# Side-chain substitutions in a minibinder against an AraC family regulator

The target is an AraC family transcriptional regulator from Cytophagales, possibly a single domain of it, and the binder is a helical miniprotein of 63 residues.

Target sequence: MNEEIVYINNMSSPRDILLVSQALEHLGLRVKEIEIGAAAYMNPEEVERGIIGKALENIGYALVDPEAKLFTERIRSLISAFIDDMLRRPQHISLEEYLEQECKESFGFICQRFQTISGQRLRTYYKRMRIERAKILLNHSLTLQEIAAKLDFKSAKHLARTFKEVTGQAASAYIKRQLLTSMQKIV

Starting binder sequence: MSEFDEIEYILDKSEREPLSAREQFRLFKFAQKMQQFLGRGLSARAQDLYDRVRAFFPRLSRQ

The two are predicted to dock like this:
């Protein structure tokens, strides 16, 4: 009997590995290898893929095509790399040009496919990632004006509005909370 | 055998015959690992193998 493999979305931590492994073994599968995103197992009772998929869905996971999973992970990695490069260089190509060059696909196709697979709009994801990086820069005492320039926001005002939209709190409140947390750790 | 040598061997095999689950798992994990370095750049060999792994999975889906 040959080993079988499935690819699994919504796994991100060792806890997910444990939960998925337990679910598969409960179905009578013998897990041979499991890591974030994939599991290989023996299937002596010939459990159907549809039953496996439903069992995983019941606990918050999903079977996914490996091509689709690699695609979305690639797009997320490229966006992270783009933000890192943007922070290192004062001038850069657009995100659209970058992704088109790296993926050799139109930006429209990339956006549509990313949304279809992940359930997220690509530009919304990009906005969130820039705000996550803005948090780091605020902790290093950069001004909103400096951060807006570094992360390609139209202005400090635009960054401030977006920061509150994404995080639910003003940037100034975020900085104050981080300072209070740091003072507590010193004690 | 280095990890790159192993991946290349598996990819070459895939052009002649179906891969086992374990071999597919190895290719998948290799692609995920290489994607961590896209911003810093991949060596020419790493990039070539990564591109070949990405091309393998669409062929698998079309079967």
């Amino acid at each position: 009997m040959n080993e079988e493999i499935v690819y699994i979305n919504n796994m991100s931590s060792p806890r997910d590995i444990l939960l998925v492994s337990q679910a598969l073994e409960h179905l009578g599968l013998r897990v041979k290898e499991i890591e974030i995103g994939a599991a290989a197992y023996m299937n002596p009772e010939e459990v159907e893929r549809g039953i496996i998929g439903k069992a995983l869905e019941n606990i918050g996971y999903a079977l996914v095509d490996p091509e689709a999973k690699l695609f979305t992970e690639r797009i997320r990695s490229l966006i992270s790399a783009f933000i890192d490069d943007m922070l290192r260089r004062p001038q850069h190509i657009s995100l659209e040009e970058y992704l088109e060059q790296e993926c050799k696909e139109s930006f429209g196709f990339i956006c549509q496919r990313f949304q279809t697979i992940s359930g997220q709009r690509l530009r919304t994801y990009y906005k969130r990632m820039r705000i996550e990086r803005a948090k780091i820069l605020l902790n290093h005492s950069l001004t909103l004006q400096e951060i807006a320039a570094k992360l390609d926001f139209k202005s400090a005002k635009h960054l401030a509005r977006t920061f509150k939209e994404v995080t639910g709190q003003a940037a100034s409140a975020y900085i104050k909370r981080q300072l209070l947390t740091s003072m507590q750790k010193i004690v | 055998m280095s990890e790159f040598d192993e991946i290349e061997y598996i990819l070459d095999k895939s052009e002649r015959e179906p891969l086992s689950a374990r071999e597919q798992f190895r290719l998948f994990k290799f692609a995920q690992k290489m994607q961590q370095f896209l911003g810093r750049g991949l060596s020419a060999r790493a990039q070539d193998l990564y591109d070949r792994v990405r091309a393998f999975f669409p062929r698998l889906s079309r079967q």

The site has two parts. The target's strands present Ile5, Tyr7 and Ala38 beside the acidic Glu3, Glu33 and Glu35, while a helical stretch beginning at Pro66 sets Leu70 and Leu78 among charged residues such as Glu67, Glu73 and Arg74. In the starting binder, helix 2 spans both parts and helix 3 meets the helical one.

The structures are computed, and the effects on binding, however plausible, are predictions that have not been measured. Each design makes substitutions in the current lead, the best binder so far, and is compared with it.

## Gln47 to Arg and Asp48 to Tyr

This design scores far above the starting binder and becomes the current lead. Neither original residue, both in helix 3, has a steady contact with the target. Tyr48 has none either, Arg47 lies near the like charge of target Arg74, and binder Tyr50 loses its hydrogen bond to that arginine. The contacts do not explain the gain.

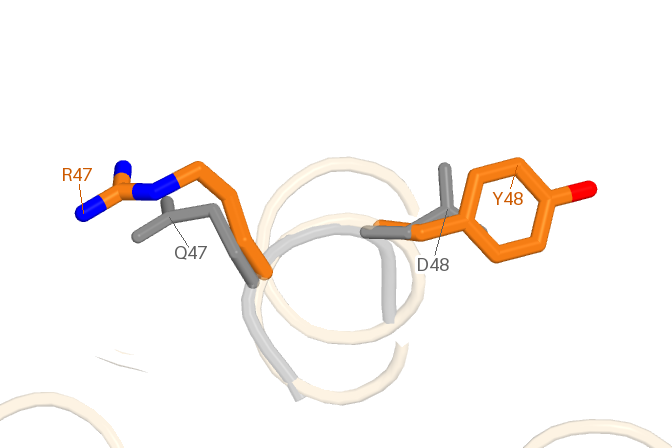
Gln47 to Arg and Asp48 to Tyr, with old side chains gray and new ones orange; target residues, blue in close-ups, are too distant to appear here. Here and below, any dashes link polar atoms that lie close in one sampled model; the text goes by what most predictions agree on, which may be fewer bonds.

## Arg22 to Tyr and Arg54 to Lys

The pair is predicted to diminish binding and is not kept. In helix 2, Arg22 grazes target Glu3 and Glu33, whereas tyrosine rests against Glu33. In helix 3, Lys54 retains the like charge near target Arg74 but loses the packing that arginine provides. Either this loss or the removal of a positive charge beside the acidic strands may be responsible.

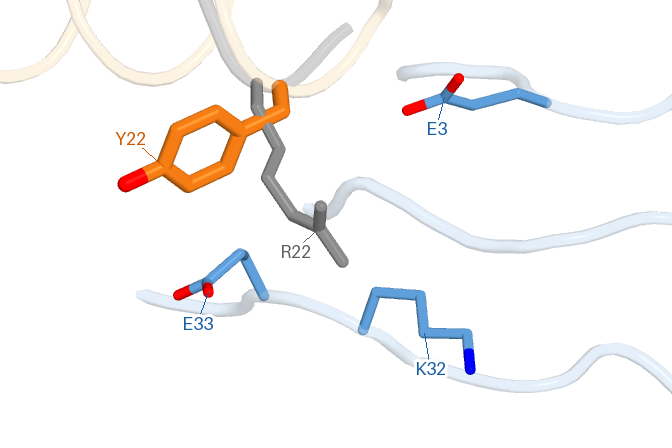
Arg22 to Tyr, with target Glu3, Lys32 and Glu33.

## Gln35 to Leu and Leu38 to Arg

The result is a large predicted loss. In the current lead, Gln35 of helix 2 lies against target Arg74 and hydrogen bonds through its backbone to target Ser77, while the loop residue Leu38 meets target Leu78. The variant cannot be placed reliably. Arginine plausibly suits a hydrophobic contact near target Arg74 poorly, but the two substitutions cannot be separated.

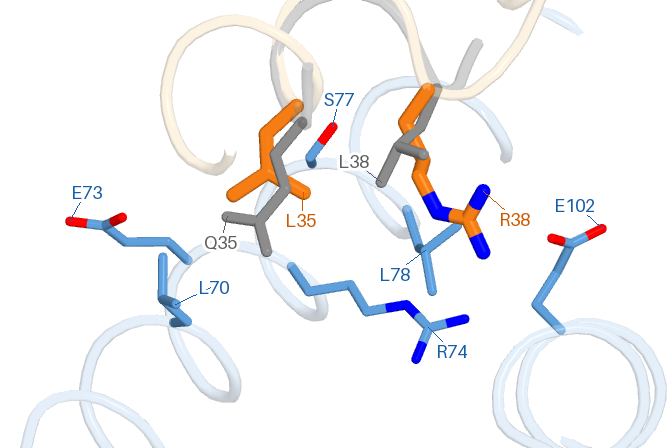
Gln35 to Leu and Leu38 to Arg, with target residues including Arg74, Ser77 and Leu78.

## Gln32 to Ala and Phe57 to Tyr

By the score, this design is far inferior to the current lead. Gln32 in helix 2 hydrogen bonds to target Glu73, and Phe57 in helix 3 covers target Pro66, Glu67 and Leu70. Alanine cannot form that bond, and tyrosine may push a hydroxyl into a largely nonpolar contact. Both explanations are tentative, since the variant's position on the target is uncertain.

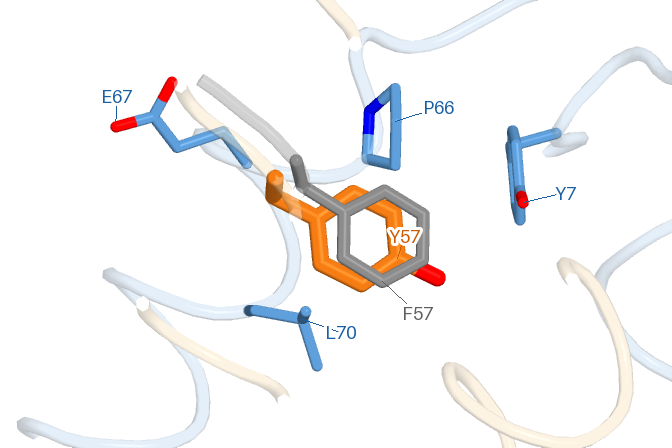
Phe57 to Tyr, with target Tyr7, Pro66, Glu67 and Leu70.

## Phe25 to Gln and Lys29 to Arg

With these helix 2 substitutions, the binder is predicted to bind much more weakly. Phe25 lies across target Ile5, Glu33, Ile34, Glu35 and Ala38, and Lys29 forms a salt bridge with target Glu33. No dependable arrangement emerges for the variant. Because arginine preserves the charge, exchanging a broad ring for a polar amide seems the likelier cause, although it is not tested alone.

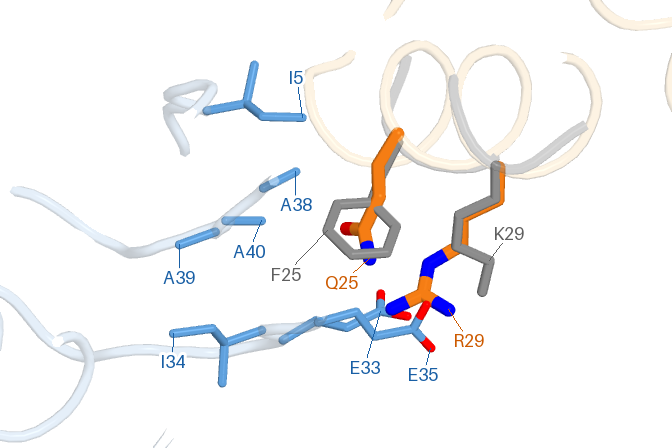
Phe25 to Gln and Lys29 to Arg, laid onto the earlier design's pose, with target residues including Ile5, Glu33, Glu35 and Ala38.

## Ala21 to Val and Phe25 to Tyr

This design scores about level with the current lead, which is retained. In helix 2, Val21 touches target Glu3, Glu4 and Ile5 just as alanine does. Tyr25 keeps target Ile5, Glu33 and Ala38 but gives up Ile34 and Glu35. In this setting, an aromatic ring appears to preserve enough of the strand contact.

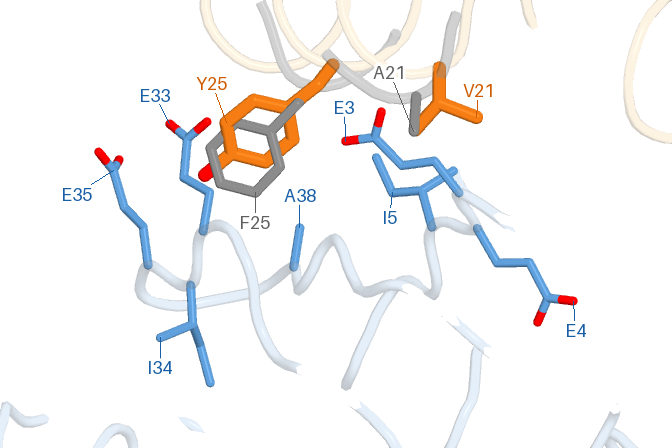
Ala21 to Val and Phe25 to Tyr, with target residues including Glu3, Ile5, Glu33 and Ala38.

## Phe28 to Leu and Phe57 to Thr

Together these are predicted to diminish binding greatly. Phe28 in helix 2 bridges the two parts of the site, touching target Tyr7 and Ala38 on one side and Pro66, Lys69 and Leu70 on the other. Binder Phe57 shares Pro66 and Leu70 with it. The variant has no reliable placement, perhaps because two smaller side chains leave this patch poorly covered.

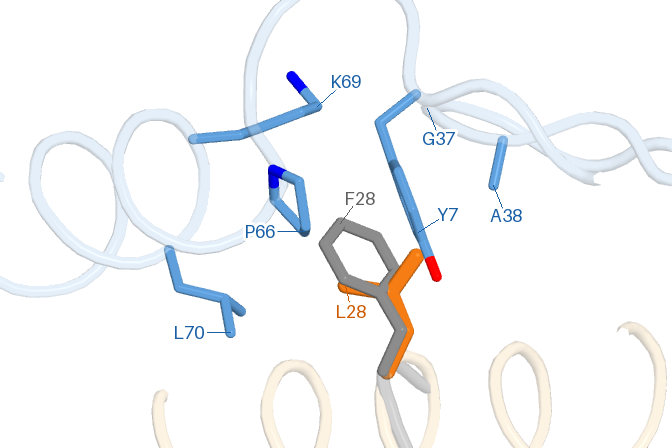
Phe28 to Leu, laid onto the earlier design's pose, with target residues including Tyr7, Pro66 and Leu70.

## Phe28 to Leu and Phe57 to Leu

This design also scores far below the current lead. The same two rings are removed from target Pro66 and Leu70, and again the complex cannot be modelled with confidence. Leucine at binder position 57 is more hydrophobic than threonine yet brings no rescue, suggesting that size or flat shape matters at one or both positions.

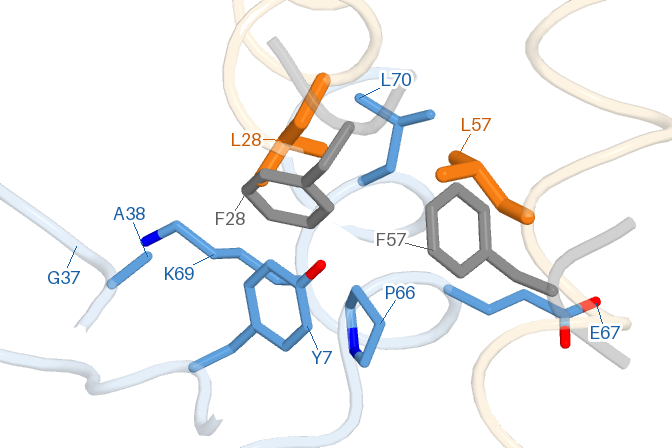
Phe28 to Leu and Phe57 to Leu, with target residues including Tyr7, Pro66, Glu67 and Leu70.

## Phe4 to Glu and Leu11 to Ala

The design is predicted to bind more tightly and becomes the current lead. Both positions lie in helix 1, without steady target contact before or after. New contacts arise instead in the binder's loop: Leu38 reaches target Arg74, and Arg40 hydrogen bonds to target Ser80 and lies against Ala81. An indirect adjustment of the binder is plausible, but neither substitution can be credited alone.

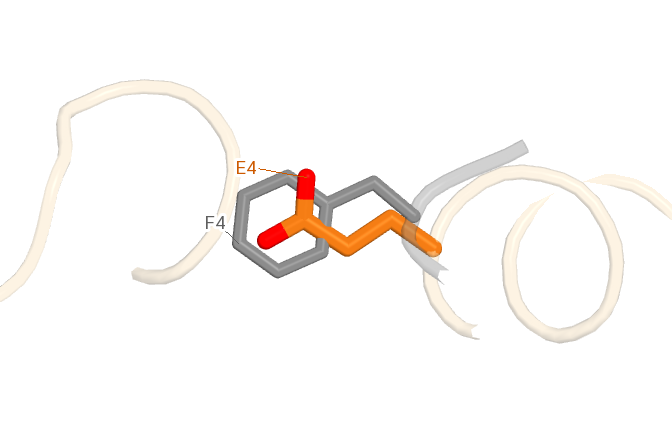
Phe4 to Glu, with no target residue near enough to be drawn.

## Gln35 to Leu and Phe57 to Val

A large predicted loss follows. Leu35 packs against target Glu73 and Arg74 and keeps the backbone bond to Ser77, but lacks glutamine's hydrogen bond to the backbone of target Leu70. Val57 still touches target Pro66, Glu67 and Leu70 but no longer reaches Tyr7. Elsewhere, some strand contacts disappear, while binder Leu60 gains target Pro66. The missing bond and the shorter reach may both contribute.

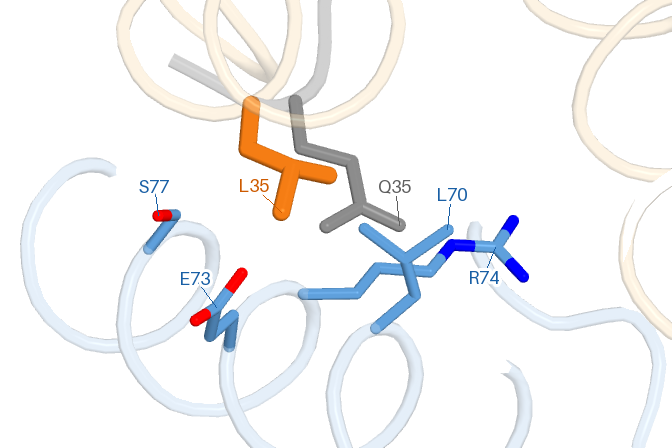
Gln35 to Leu, with target Leu70, Glu73, Arg74 and Ser77.

## Phe25 to Asp and Leu60 to Gln

This variant is far inferior by the score. Leu60 in helix 3 has no steady target contact in the current lead, whereas Phe25 covers the strands. Aspartate would remove that cover and bring a negative charge beside target Glu33 and Glu35. This is the more likely cause, though no trustworthy model of the complex supports it directly.

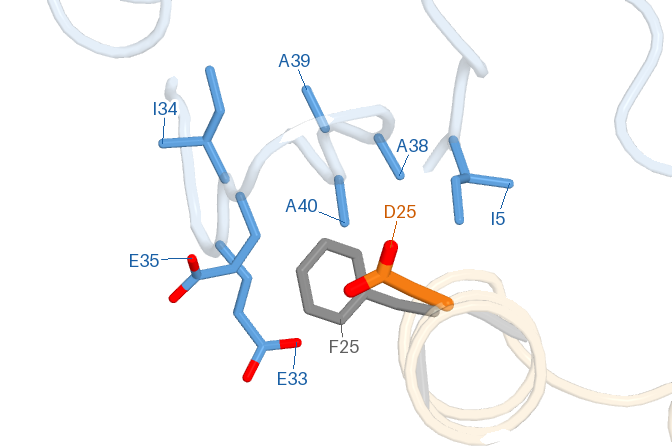
Phe25 to Asp, laid onto the earlier design's pose, with target residues including Ile5, Glu33 and Glu35.

## Phe25 to Tyr and Arg40 to Met

The binder is predicted to bind much more weakly. Arg40 hydrogen bonds to target Ser80, touches Ala81 and forms a salt bridge with Asp84; methionine keeps none of these. The binder also shifts, and Tyr25 sits on target Tyr7, Gly37 and Ala38, away from Ile5 and Glu33. Since tyrosine is tolerated alongside Val21 in an earlier lead, the loss may reflect Met40, the combination or the changed background.

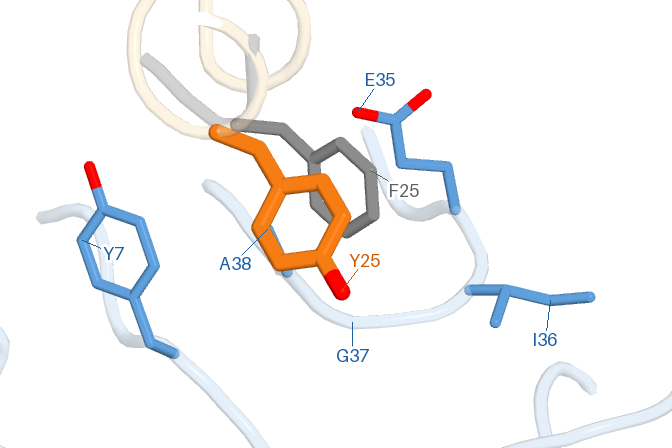
Phe25 to Tyr, with the old binder laid onto the new pose and target residues including Tyr7, Gly37 and Ala38.

## Leu27 to Ala and Pro58 to Ala

These substitutions are predicted to boost binding, and both are carried forward. Position 27 in helix 2 has no steady target contact in either form. In helix 3, Pro58 rests on target Glu67, which alanine only brushes, and elsewhere binder Gln24 gains a hydrogen bond to target Tyr7. Replacing proline may allow a more regular helix, although its effect is not isolated.

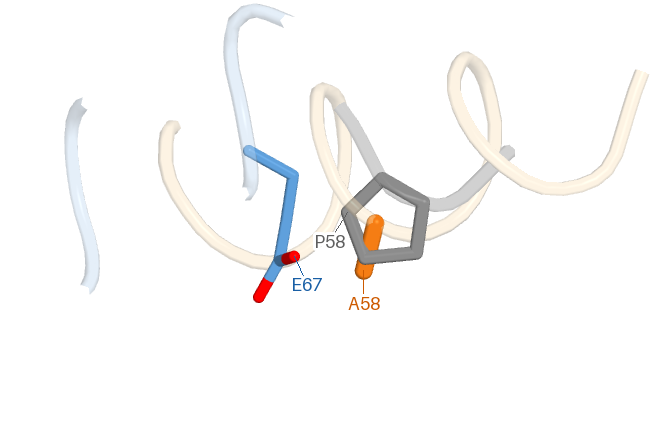
Pro58 to Ala, with target Glu67.

## Phe25 to Ile and Phe28 to Met

The design scores below the current lead. Ile25 keeps most of the strand contacts but loses target Ile34, and Met28 holds target Tyr7, Pro66 and Leu70 but loses Ala38 and Lys69. Among other adjustments, binder Lys29 trades its bond to the backbone of target Ile36 for a salt bridge with Glu35. These hydrophobic replacements appear to fill the site less completely than the rings.

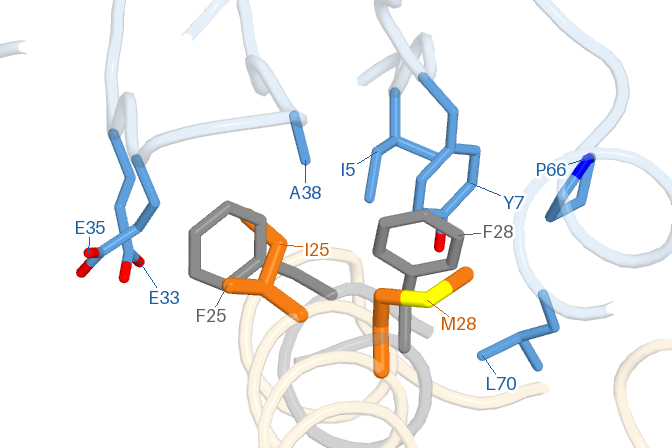
Phe25 to Ile and Phe28 to Met, with target residues including Ile5, Tyr7, Ala38 and Leu70.

## Leu38 to Met and Arg54 to Phe

Predicted binding is essentially unchanged, so the current lead stands. Met38 keeps target Leu78 and adds Arg74. Phe54 removes a like charge near target Arg74 and spreads over Glu67, Leu70 and Phe71 as well, while binder Arg47 and Tyr50 also gain contacts. Why the broader interface brings no gain is not evident.

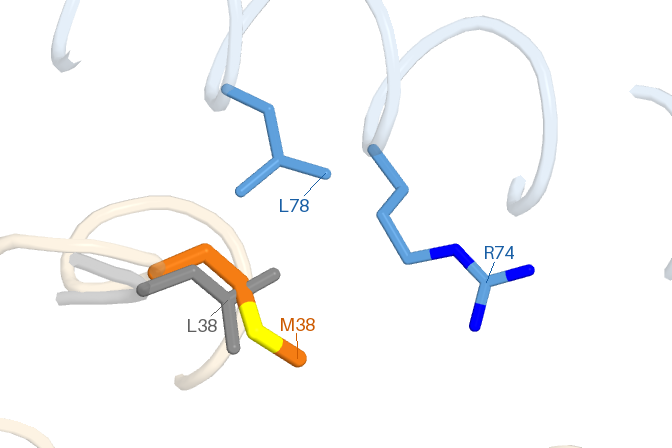
Leu38 to Met, with target Arg74 and Leu78.

## Tyr9 to Arg and Lys29 to Ala

By the score, this design is comparable to the current lead, and it is not adopted. Position 9 in helix 1 makes no steady target contact with either side chain. Ala29 gives up lysine's packing against target Glu35 and its hydrogen bond to the backbone of Ile36. These contacts seem dispensable, unless Arg9 compensates indirectly.

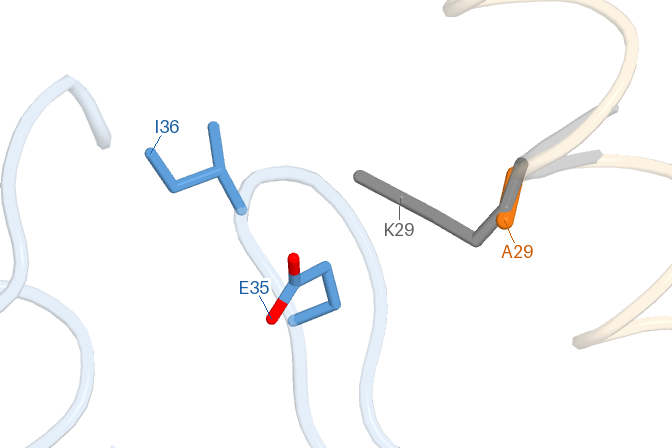
Lys29 to Ala, with target Glu35 and Ile36.

## Arg26 to Leu and Arg40 to Leu

There is no clear predicted gain or loss, and the current lead remains. Arg26 in helix 2 forms a salt bridge with target Glu33, and Arg40 engages target Ser80, Ala81 and Asp84; neither leucine makes a steady contact. Such peripheral charge pairs may add little in competition with water. Losing the Arg40 contacts is therefore unlikely, by itself, to explain the earlier result for Tyr25 with Met40.

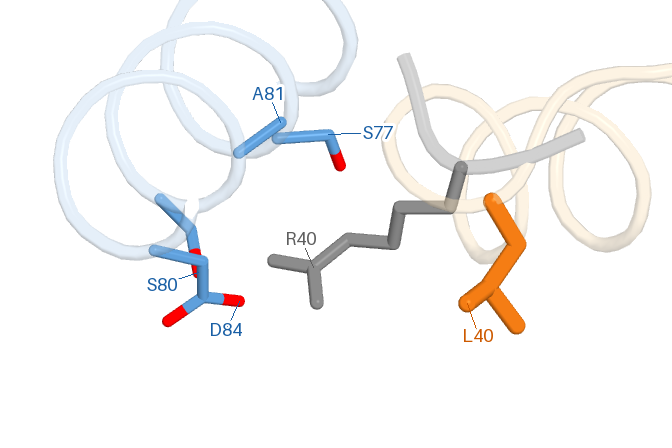
Arg40 to Leu, with target Ser77, Ser80, Ala81 and Asp84.

## The final design and what the target favors

The best design overall is the one produced by Leu27 to Ala and Pro58 to Ala, which also carries Gln47 to Arg, Asp48 to Tyr, Phe4 to Glu and Leu11 to Ala. It scores far above the starting binder, and its interface is predicted with confidence.

Final binder sequence: MSEEDEIEYIADKSEREPLSAREQFRAFKFAQKMQQFLGRGLSARARYLYDRVRAFFARLSRQ

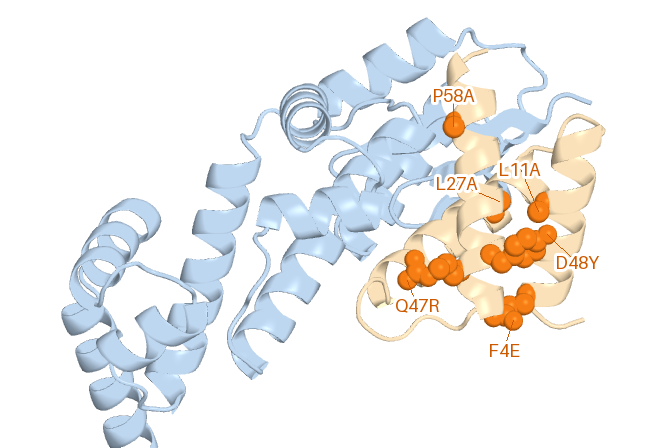
The final complex, with the target pale blue, the binder pale orange and side chains that differ from the start as orange spheres.

The predictions favor an aromatic center on the binder: Phe25 on the target's strands, Phe28 between strands and helix, and Phe57 over target Pro66 and Leu70. They also favor keeping binder Gln32 and Gln35, which hydrogen bond to target Glu73 and the Leu70 backbone. Because substitutions come in pairs, these assignments remain inferences.

The binder's periphery appears more permissive. Position 21 accepts valine, 38 methionine and 54 phenylalanine, and the charges at 26, 29 and 40 can be lost in some combinations at no clear predicted cost. The gains come from pairs that lie mostly outside the interface, so the supporting helices also deserve attention.

The predictions disfavor glutamine or aspartate at binder position 25, where tyrosine is tolerated only in one pairing and isoleucine accompanies a loss. Designs with nonaromatic residues at 28 or 57, tyrosine at 57, alanine at 32, leucine at 35 or arginine at 38 likewise score lower. The favored binder keeps its three central phenylalanines, the two glutamines facing the target's helix, and a hydrophobic side chain against target Leu78.